Biochemist: The target is a type II toxin-antitoxin system RelE/ParE family toxin from Gammaproteobacteria.

Target sequence: MCAEKTEQQEVDVYMSRRFEKYFDSLTEPEQKEVDEQIELIMDNPEIGEKKKGDLDFLRVHKFRMNNQQYLLAYSWVEQKVKIYLLSMGSHENFYDDQKRHRKADLRLIS

Starting minibinder: SNAAFEAKARKIRAMMKRLREKVRGNPEFERKLAGIERSFEKVMREYEEDEEMSEEEFYEKYNFLDLLEMLLEMIEEEVEEERRAQQ

Modelled complex:
Amino acid sequence: MCAEKTEQQEVDVYMSRRFEKYFDSLTEPEQKEVDEQIELIMDNPEIGEKKKGDLDFLRVHKFRMNNQQYLLAYSWVEQKVKIYLLSMGSHENFYDDQKRHRKADLRLIS
Amino acid sequence: SNAAFEAKARKIRAMMKRLREKVRGNPEFERKLAGIERSFEKVMREYEEDEEMSEEEFYEKYNFLDLLEMLLEMIEEEVEEERRAQQ
Repeated sequence: MCAEKTEQQEVDVYMSRRFEKYFDSLTEPEQKEVDEQIELIMDNPEIGEKKKGDLDFLRVHKFRMNNQQYLLAYSWVEQKVKIYLLSMGSHENFYDDQKRHRKADLRLIS
Repeated sequence: SNAAFEAKARKIRAMMKRLREKVRGNPEFERKLAGIERSFEKVMREYEEDEEMSEEEFYEKYNFLDLLEMLLEMIEEEVEEERRAQQ
């Protein structure tokens, strides 16, 4: 007797405070795109590239949004069917603009 | 050296020290923390020994420190969650 085969799995998703803050700063269309990417991860937690060696519990999912490549770092806790969304950001935007200019400004304060 | 980089490194060291006591007795958390510690030590050695580091290499290392910090936050949340569940 096999009434139905389903691949639906109950996967709990937790967002770090840093991820939530970044997500909340996005526009509604961007939030919708990120939601779709989160659904892809929930459907296949192995989609992100797994780090090798010492951080084998870390994965990075890459996707494009607004003509930029974004990185979504997450960890999949297989034993608890949990996914931790840790951080995301544009590779260039997060570090090229803010760090070069804002760090110089902050150093003048120090 | 970049003062922001070194400030983040100090924060990460403090987090690792705090977590060491919290993960004691849990082999899986201990393994994850040890991996983070080794990765951090490696990045800091590369940072300190490379006087000709490009901007790209510098930002890659800084981004990696951000990732380590977030992994430590995740482990801390998991440890606290397990403590509450054991009550």

All structures and binding outcomes discussed here are computed rather than measured. What does A4E/Y59H/D66N do?

Structural biologist: It is expected to reduce affinity. The binder's Ala4 and Tyr59 have no consistent target contacts, and Asp66 only grazes target Arg18. The variant cannot be placed reliably, so the cause is unclear.

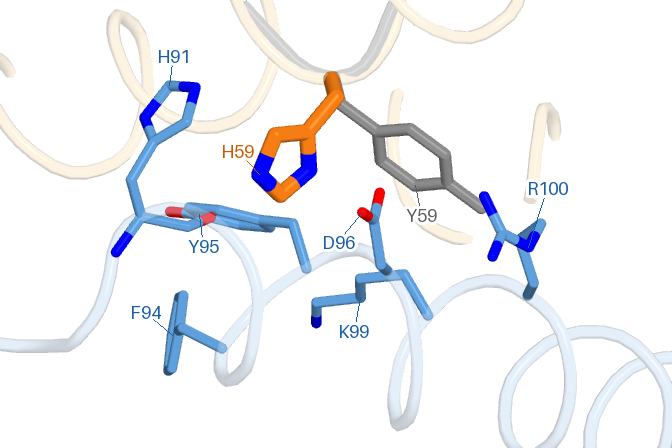
Y59H overlaid on the parent's pose near target His91, Phe94 and Tyr95, with the old side chain gray, the new one orange and target residues blue. Here and below, any dashes link polar atoms that lie close in one sampled model; the discussion ignores those that don't recur across predictions.

Biochemist: What about K32M/E56K/M70N?

Structural biologist: This is a better predicted binder and becomes the parent sequence. Like the methionine it replaces, Asn70 in helix 3 rests against target Arg18 and Leu86, but its amide adds a hydrogen bond to the Leu86 backbone. Met32 in helix 2 keeps lysine's contact with target Phe57, while position 56 stays off the interface. The binder shifts, bringing its Met74 and Glu77 onto target Tyr14. The backbone bond plausibly helps, though no change is tested alone.

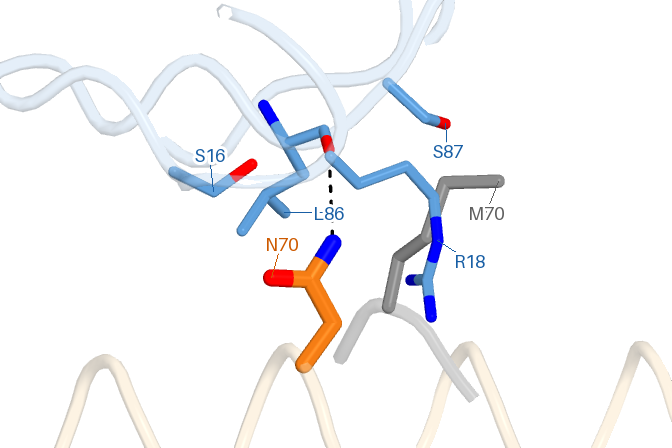
M70N beside target Ser16, Arg18, Leu86 and Ser87.

Biochemist: How does R38Y/M74I fare on that parent?

Structural biologist: It is a poorer predicted binder. Tyr38 still touches target Asp54 but lacks the charge for arginine's salt bridge. Ile74 keeps target Tyr14 and Tyr84 while losing Leu86, and the pose moves. Either loss could matter.

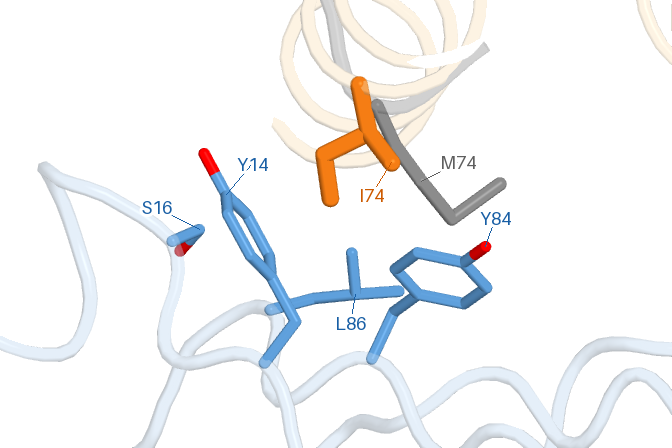
M74I among target Tyr14, Tyr84 and Leu86.

Biochemist: And S39L/M74L/E77I?

Structural biologist: These changes are expected to reduce affinity greatly. In the parent, Ser39 meets target Leu55, while Met74 and Glu77 share target Tyr14. Leucine might crowd position 39, and isoleucine cannot supply Glu77's hydrogen bond, but without a dependable pose these remain guesses.

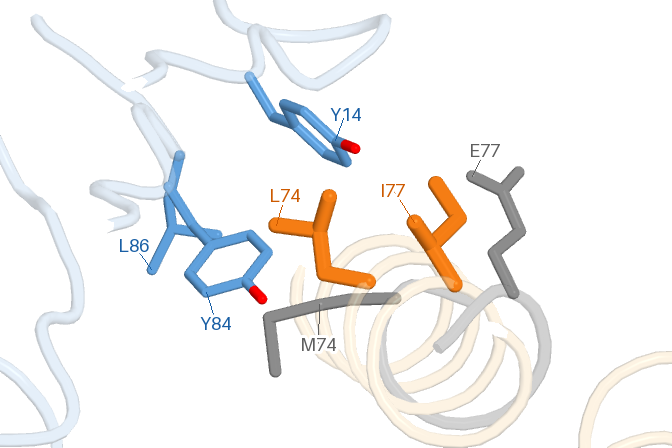
M74L/E77I with target Tyr14, Tyr84 and Leu86.

Biochemist: What happens with N26Q/S39T/L68V?

Structural biologist: The variant is a much poorer predicted binder. Thr39 stays against target Leu55, but the shorter Val68 loses leucine's contact there. Gln26, in a binder loop, merely brushes target Lys80. The binder shifts, and its Glu77 loses the hydrogen bond to target Tyr14. Thinner hydrophobic cover over Leu55 may contribute.

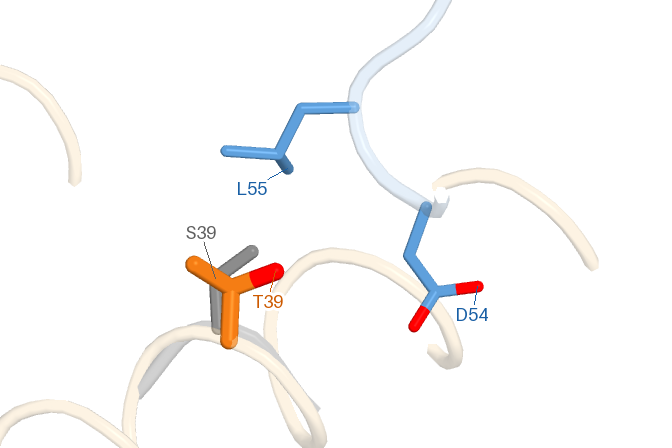
S39T near target Asp54 and Leu55, with the parent overlaid on the new pose.

Biochemist: What comes of E60D/E78R?

Structural biologist: The pair is expected to reduce affinity sharply. Position 60 has no stable contact either way. Glu78, however, forms salt bridges with target Lys80 and Lys82 and a hydrogen bond to Tyr84. Arg78 lies against target Tyr14 and Tyr84 but forfeits those bonds and brings positive charge near Lys82, the likely problem.

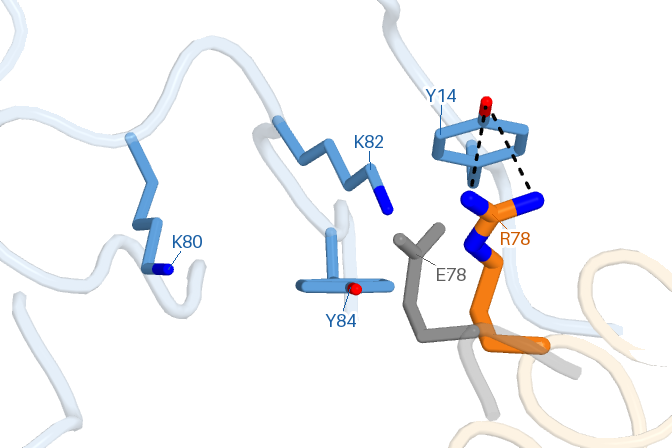
E78R among target Tyr14, Lys80, Lys82 and Tyr84.

Biochemist: And E60R/M74V?

Structural biologist: That makes a far poorer predicted binder. Position 60 remains out of contact. In an altered pose, Val74 leaves methionine's patch of target Tyr14, Tyr84 and Leu86, and only skims target Arg64 and Gln69. Valine may be too short to anchor the helix.

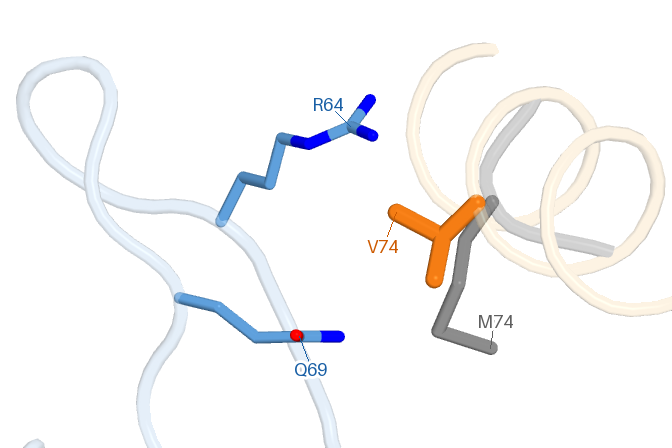
M74V near target Arg64 and Gln69, with the parent overlaid on the new pose.

Biochemist: How about G35P/R38K/L68R?

Structural biologist: It is expected to reduce affinity substantially, and no trustworthy pose emerges. The parent's Gly35 lightly touches target Asp54 and Leu55, which its Arg38 and Leu68 respectively engage. Proline could distort helix 2, and Arg68 would put charge at a hydrophobic contact, but both explanations rest on general chemistry.

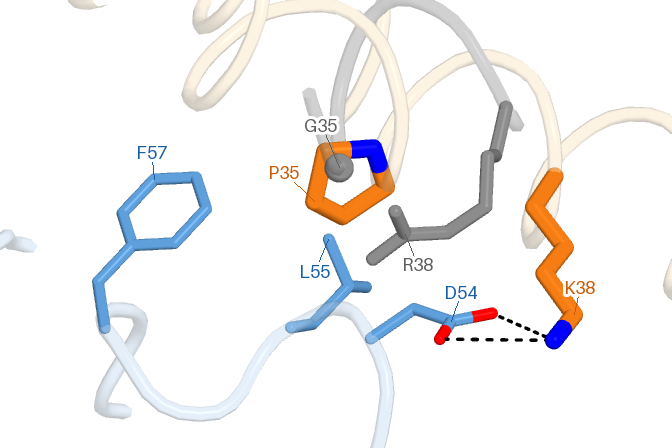
G35P/R38K beside target Asp54, Leu55 and Phe57.

Biochemist: What does M74W/E77V give?

Structural biologist: A much poorer predicted binder. Bulky Trp74 keeps target Tyr84 but trades Tyr14 and Leu86 for the target's Ser75 and Val77 as the pose shifts. The binder's own new Val77 loses glutamate's hydrogen bond and finds no partner. Both positions thus let go of target Tyr14, which may explain the result.

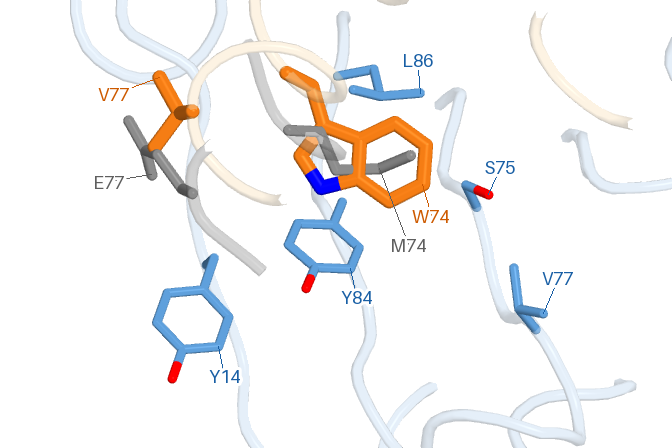
M74W/E77V with target Tyr14, Ser75, Val77 and Tyr84.

Biochemist: And G35I/N70E?

Structural biologist: This combination is expected to reduce affinity. Ile35 gains packing against target Leu55 and Phe57, and Glu70 bonds with target Ser16 and Arg18. But Asn70's bond to the target backbone disappears, and the repositioned binder loses its Arg31 salt bridge to target Asp56. The losses apparently outweigh the gains.

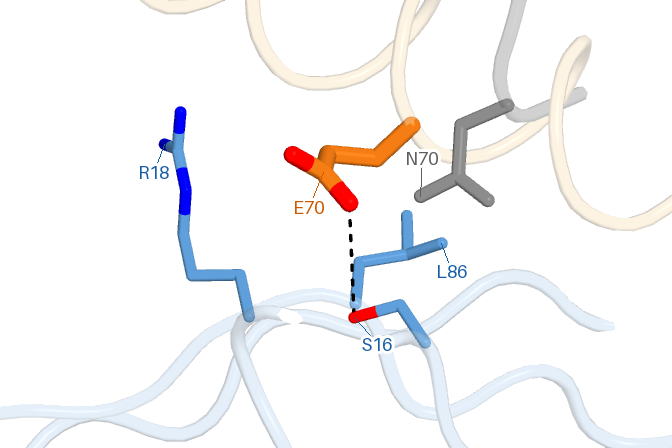
N70E beside target Ser16, Arg18 and Leu86.

Biochemist: How does S39A/L71I compare?

Structural biologist: It is expected to enhance affinity, and both changes join the parent sequence. Ala39 touches target Leu55 as serine does, while Ile71 keeps target Phe57 and Leu58 but loses Leu86. These contacts do not explain the gain, though alanine generally suits both a helix and a nonpolar neighbor.

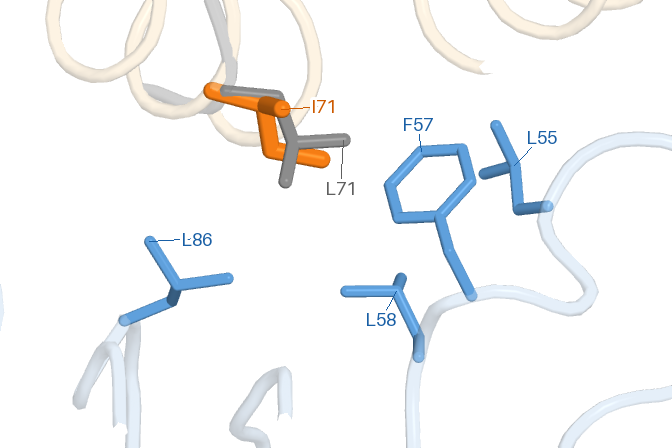
L71I among target Leu55, Phe57, Leu58 and Leu86.

Biochemist: What about D66T/E73V?

Structural biologist: The result is a far poorer predicted binder. Asp66 and Glu73 form salt bridges with target Arg18 and Arg17, respectively. Neutral Thr66 only brushes Arg18, and Val73 hardly reaches target Tyr14. These adjacent arginines seem to need acidic partners.

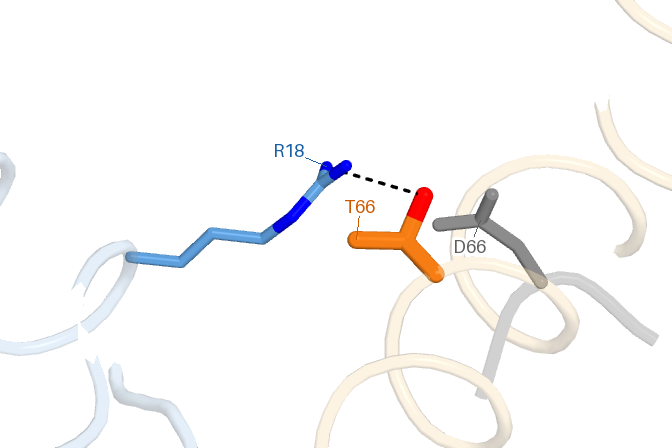
D66T next to target Arg18.

Biochemist: And E60I/N63D?

Structural biologist: This variant is a better predicted binder and takes over as the parent sequence. Ile60 reaches target Leu108, giving a previously idle position a hydrophobic contact. Whereas Asn63 touches target Gln98, Asp63 engages target Arg18 through a salt bridge and a backbone hydrogen bond. It also nestles against target Ala104 and Asp105, bonding to the latter's backbone, and binder Phe64 gains target Ile109. Together, the changes appear to recruit the target's C-terminal loop.

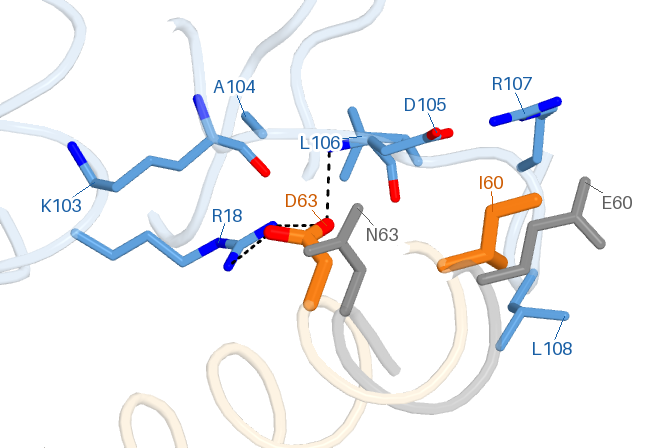
E60I/N63D with target Arg18, Ala104, Asp105 and Leu108.

Biochemist: What is the effect of I60E/D66R?

Structural biologist: It is expected to reduce affinity markedly. Glu60 exchanges packing against target Leu108 for a salt bridge with Arg107. Arg66 gives up aspartate's bridges to target Arg17 and Arg18 and sets like charge beside Arg18, which also loses its bonds to binder Asp63. The charge reversal is a likely cause, though not isolated.

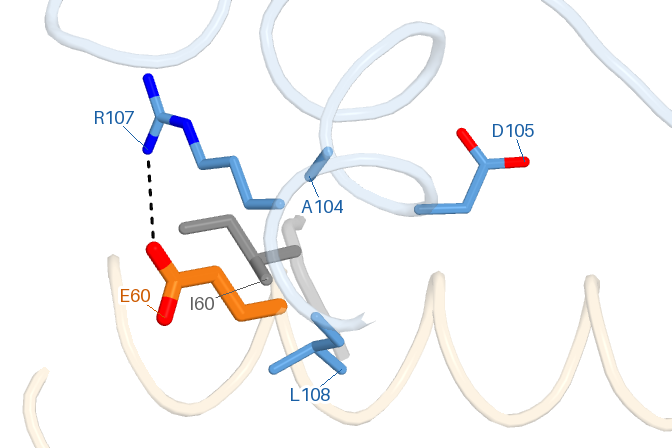
I60E near target Ala104, Asp105, Arg107 and Leu108.

Biochemist: How about E77H/E82K?

Structural biologist: That is a poorer predicted binder. His77 still leans on target Tyr14 but hydrogen-bonds to Tyr84 instead. The binder's new Lys82 loses glutamate's salt bridge to target Lys80, and the pose shifts. A weaker charge match may be responsible.

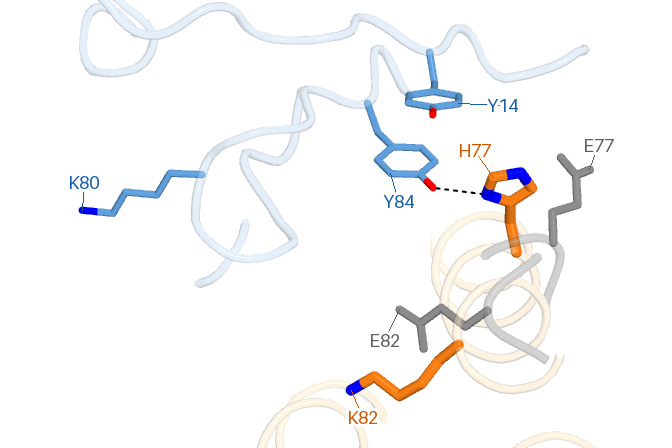
E77H/E82K beside target Tyr14, Lys80 and Tyr84.

Biochemist: And F64L/E78D?

Structural biologist: These changes are expected to reduce affinity greatly. Phe64 spans target Leu55, Leu108 and Ile109, whereas Leu64 only grazes Leu55. The shorter Asp78 retains target Lys82 and Tyr84 but misses Lys80. As the binder moves, its Ile60 also leaves Leu108. Reach may matter at both changed positions.

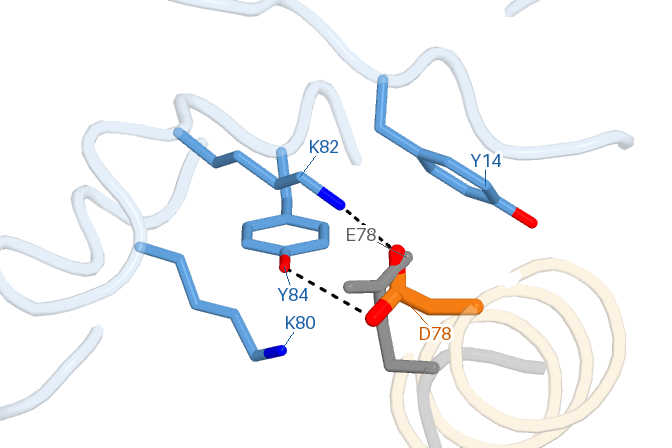
E78D among target Tyr14, Lys80, Lys82 and Tyr84.

Biochemist: Which design is best overall?

Structural biologist: The one carrying K32M/S39A/E56K/E60I/N63D/M70N/L71I. It is a far better predicted binder than the start, with a confidently modelled interface.

Its sequence: SNAAFEAKARKIRAMMKRLREKVRGNPEFERMLAGIERAFEKVMREYEEDEEMSEKEFYIKYDFLDLLENILEMIEEEVEEERRAQQ

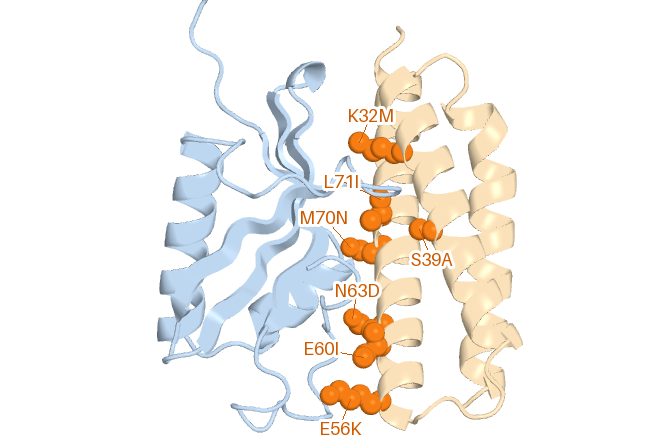
The whole final complex, with the target pale blue, the binder pale orange and side chains that differ from the start as orange spheres.

Biochemist: What does this target want from a binder?

Structural biologist: The predictions favor a hydrophobic center edged with complementary charges. The binder's Met32, Ile36 and Ile71 cover target Phe57, while its small Ala39 and larger Phe64 and Leu68 surround target Leu55. Binder Ile60 and Phe64 extend that surface to the target's C-terminal loop. At position 74, facing target Tyr14 and Tyr84, flexible methionine appears preferred, although every replacement comes with other changes.

Along helix 3, the predictions favor acids: Asp63, Asp66 and Glu73 for target Arg17 and Arg18, and Glu78, Glu81 and Glu82 for target Lys80 and Lys82. Helix 2 supplies basic Arg31, Arg38 and Lys42 for target Asp54 and Asp56. Binder Asn70 hydrogen-bonds to the target backbone, and Glu77 to target Tyr14.

The predictions argue against neutralizing or reversing those acids, shortening binder residues 64, 68 or 78, and putting proline in helix 2 or charge in the hydrophobic center.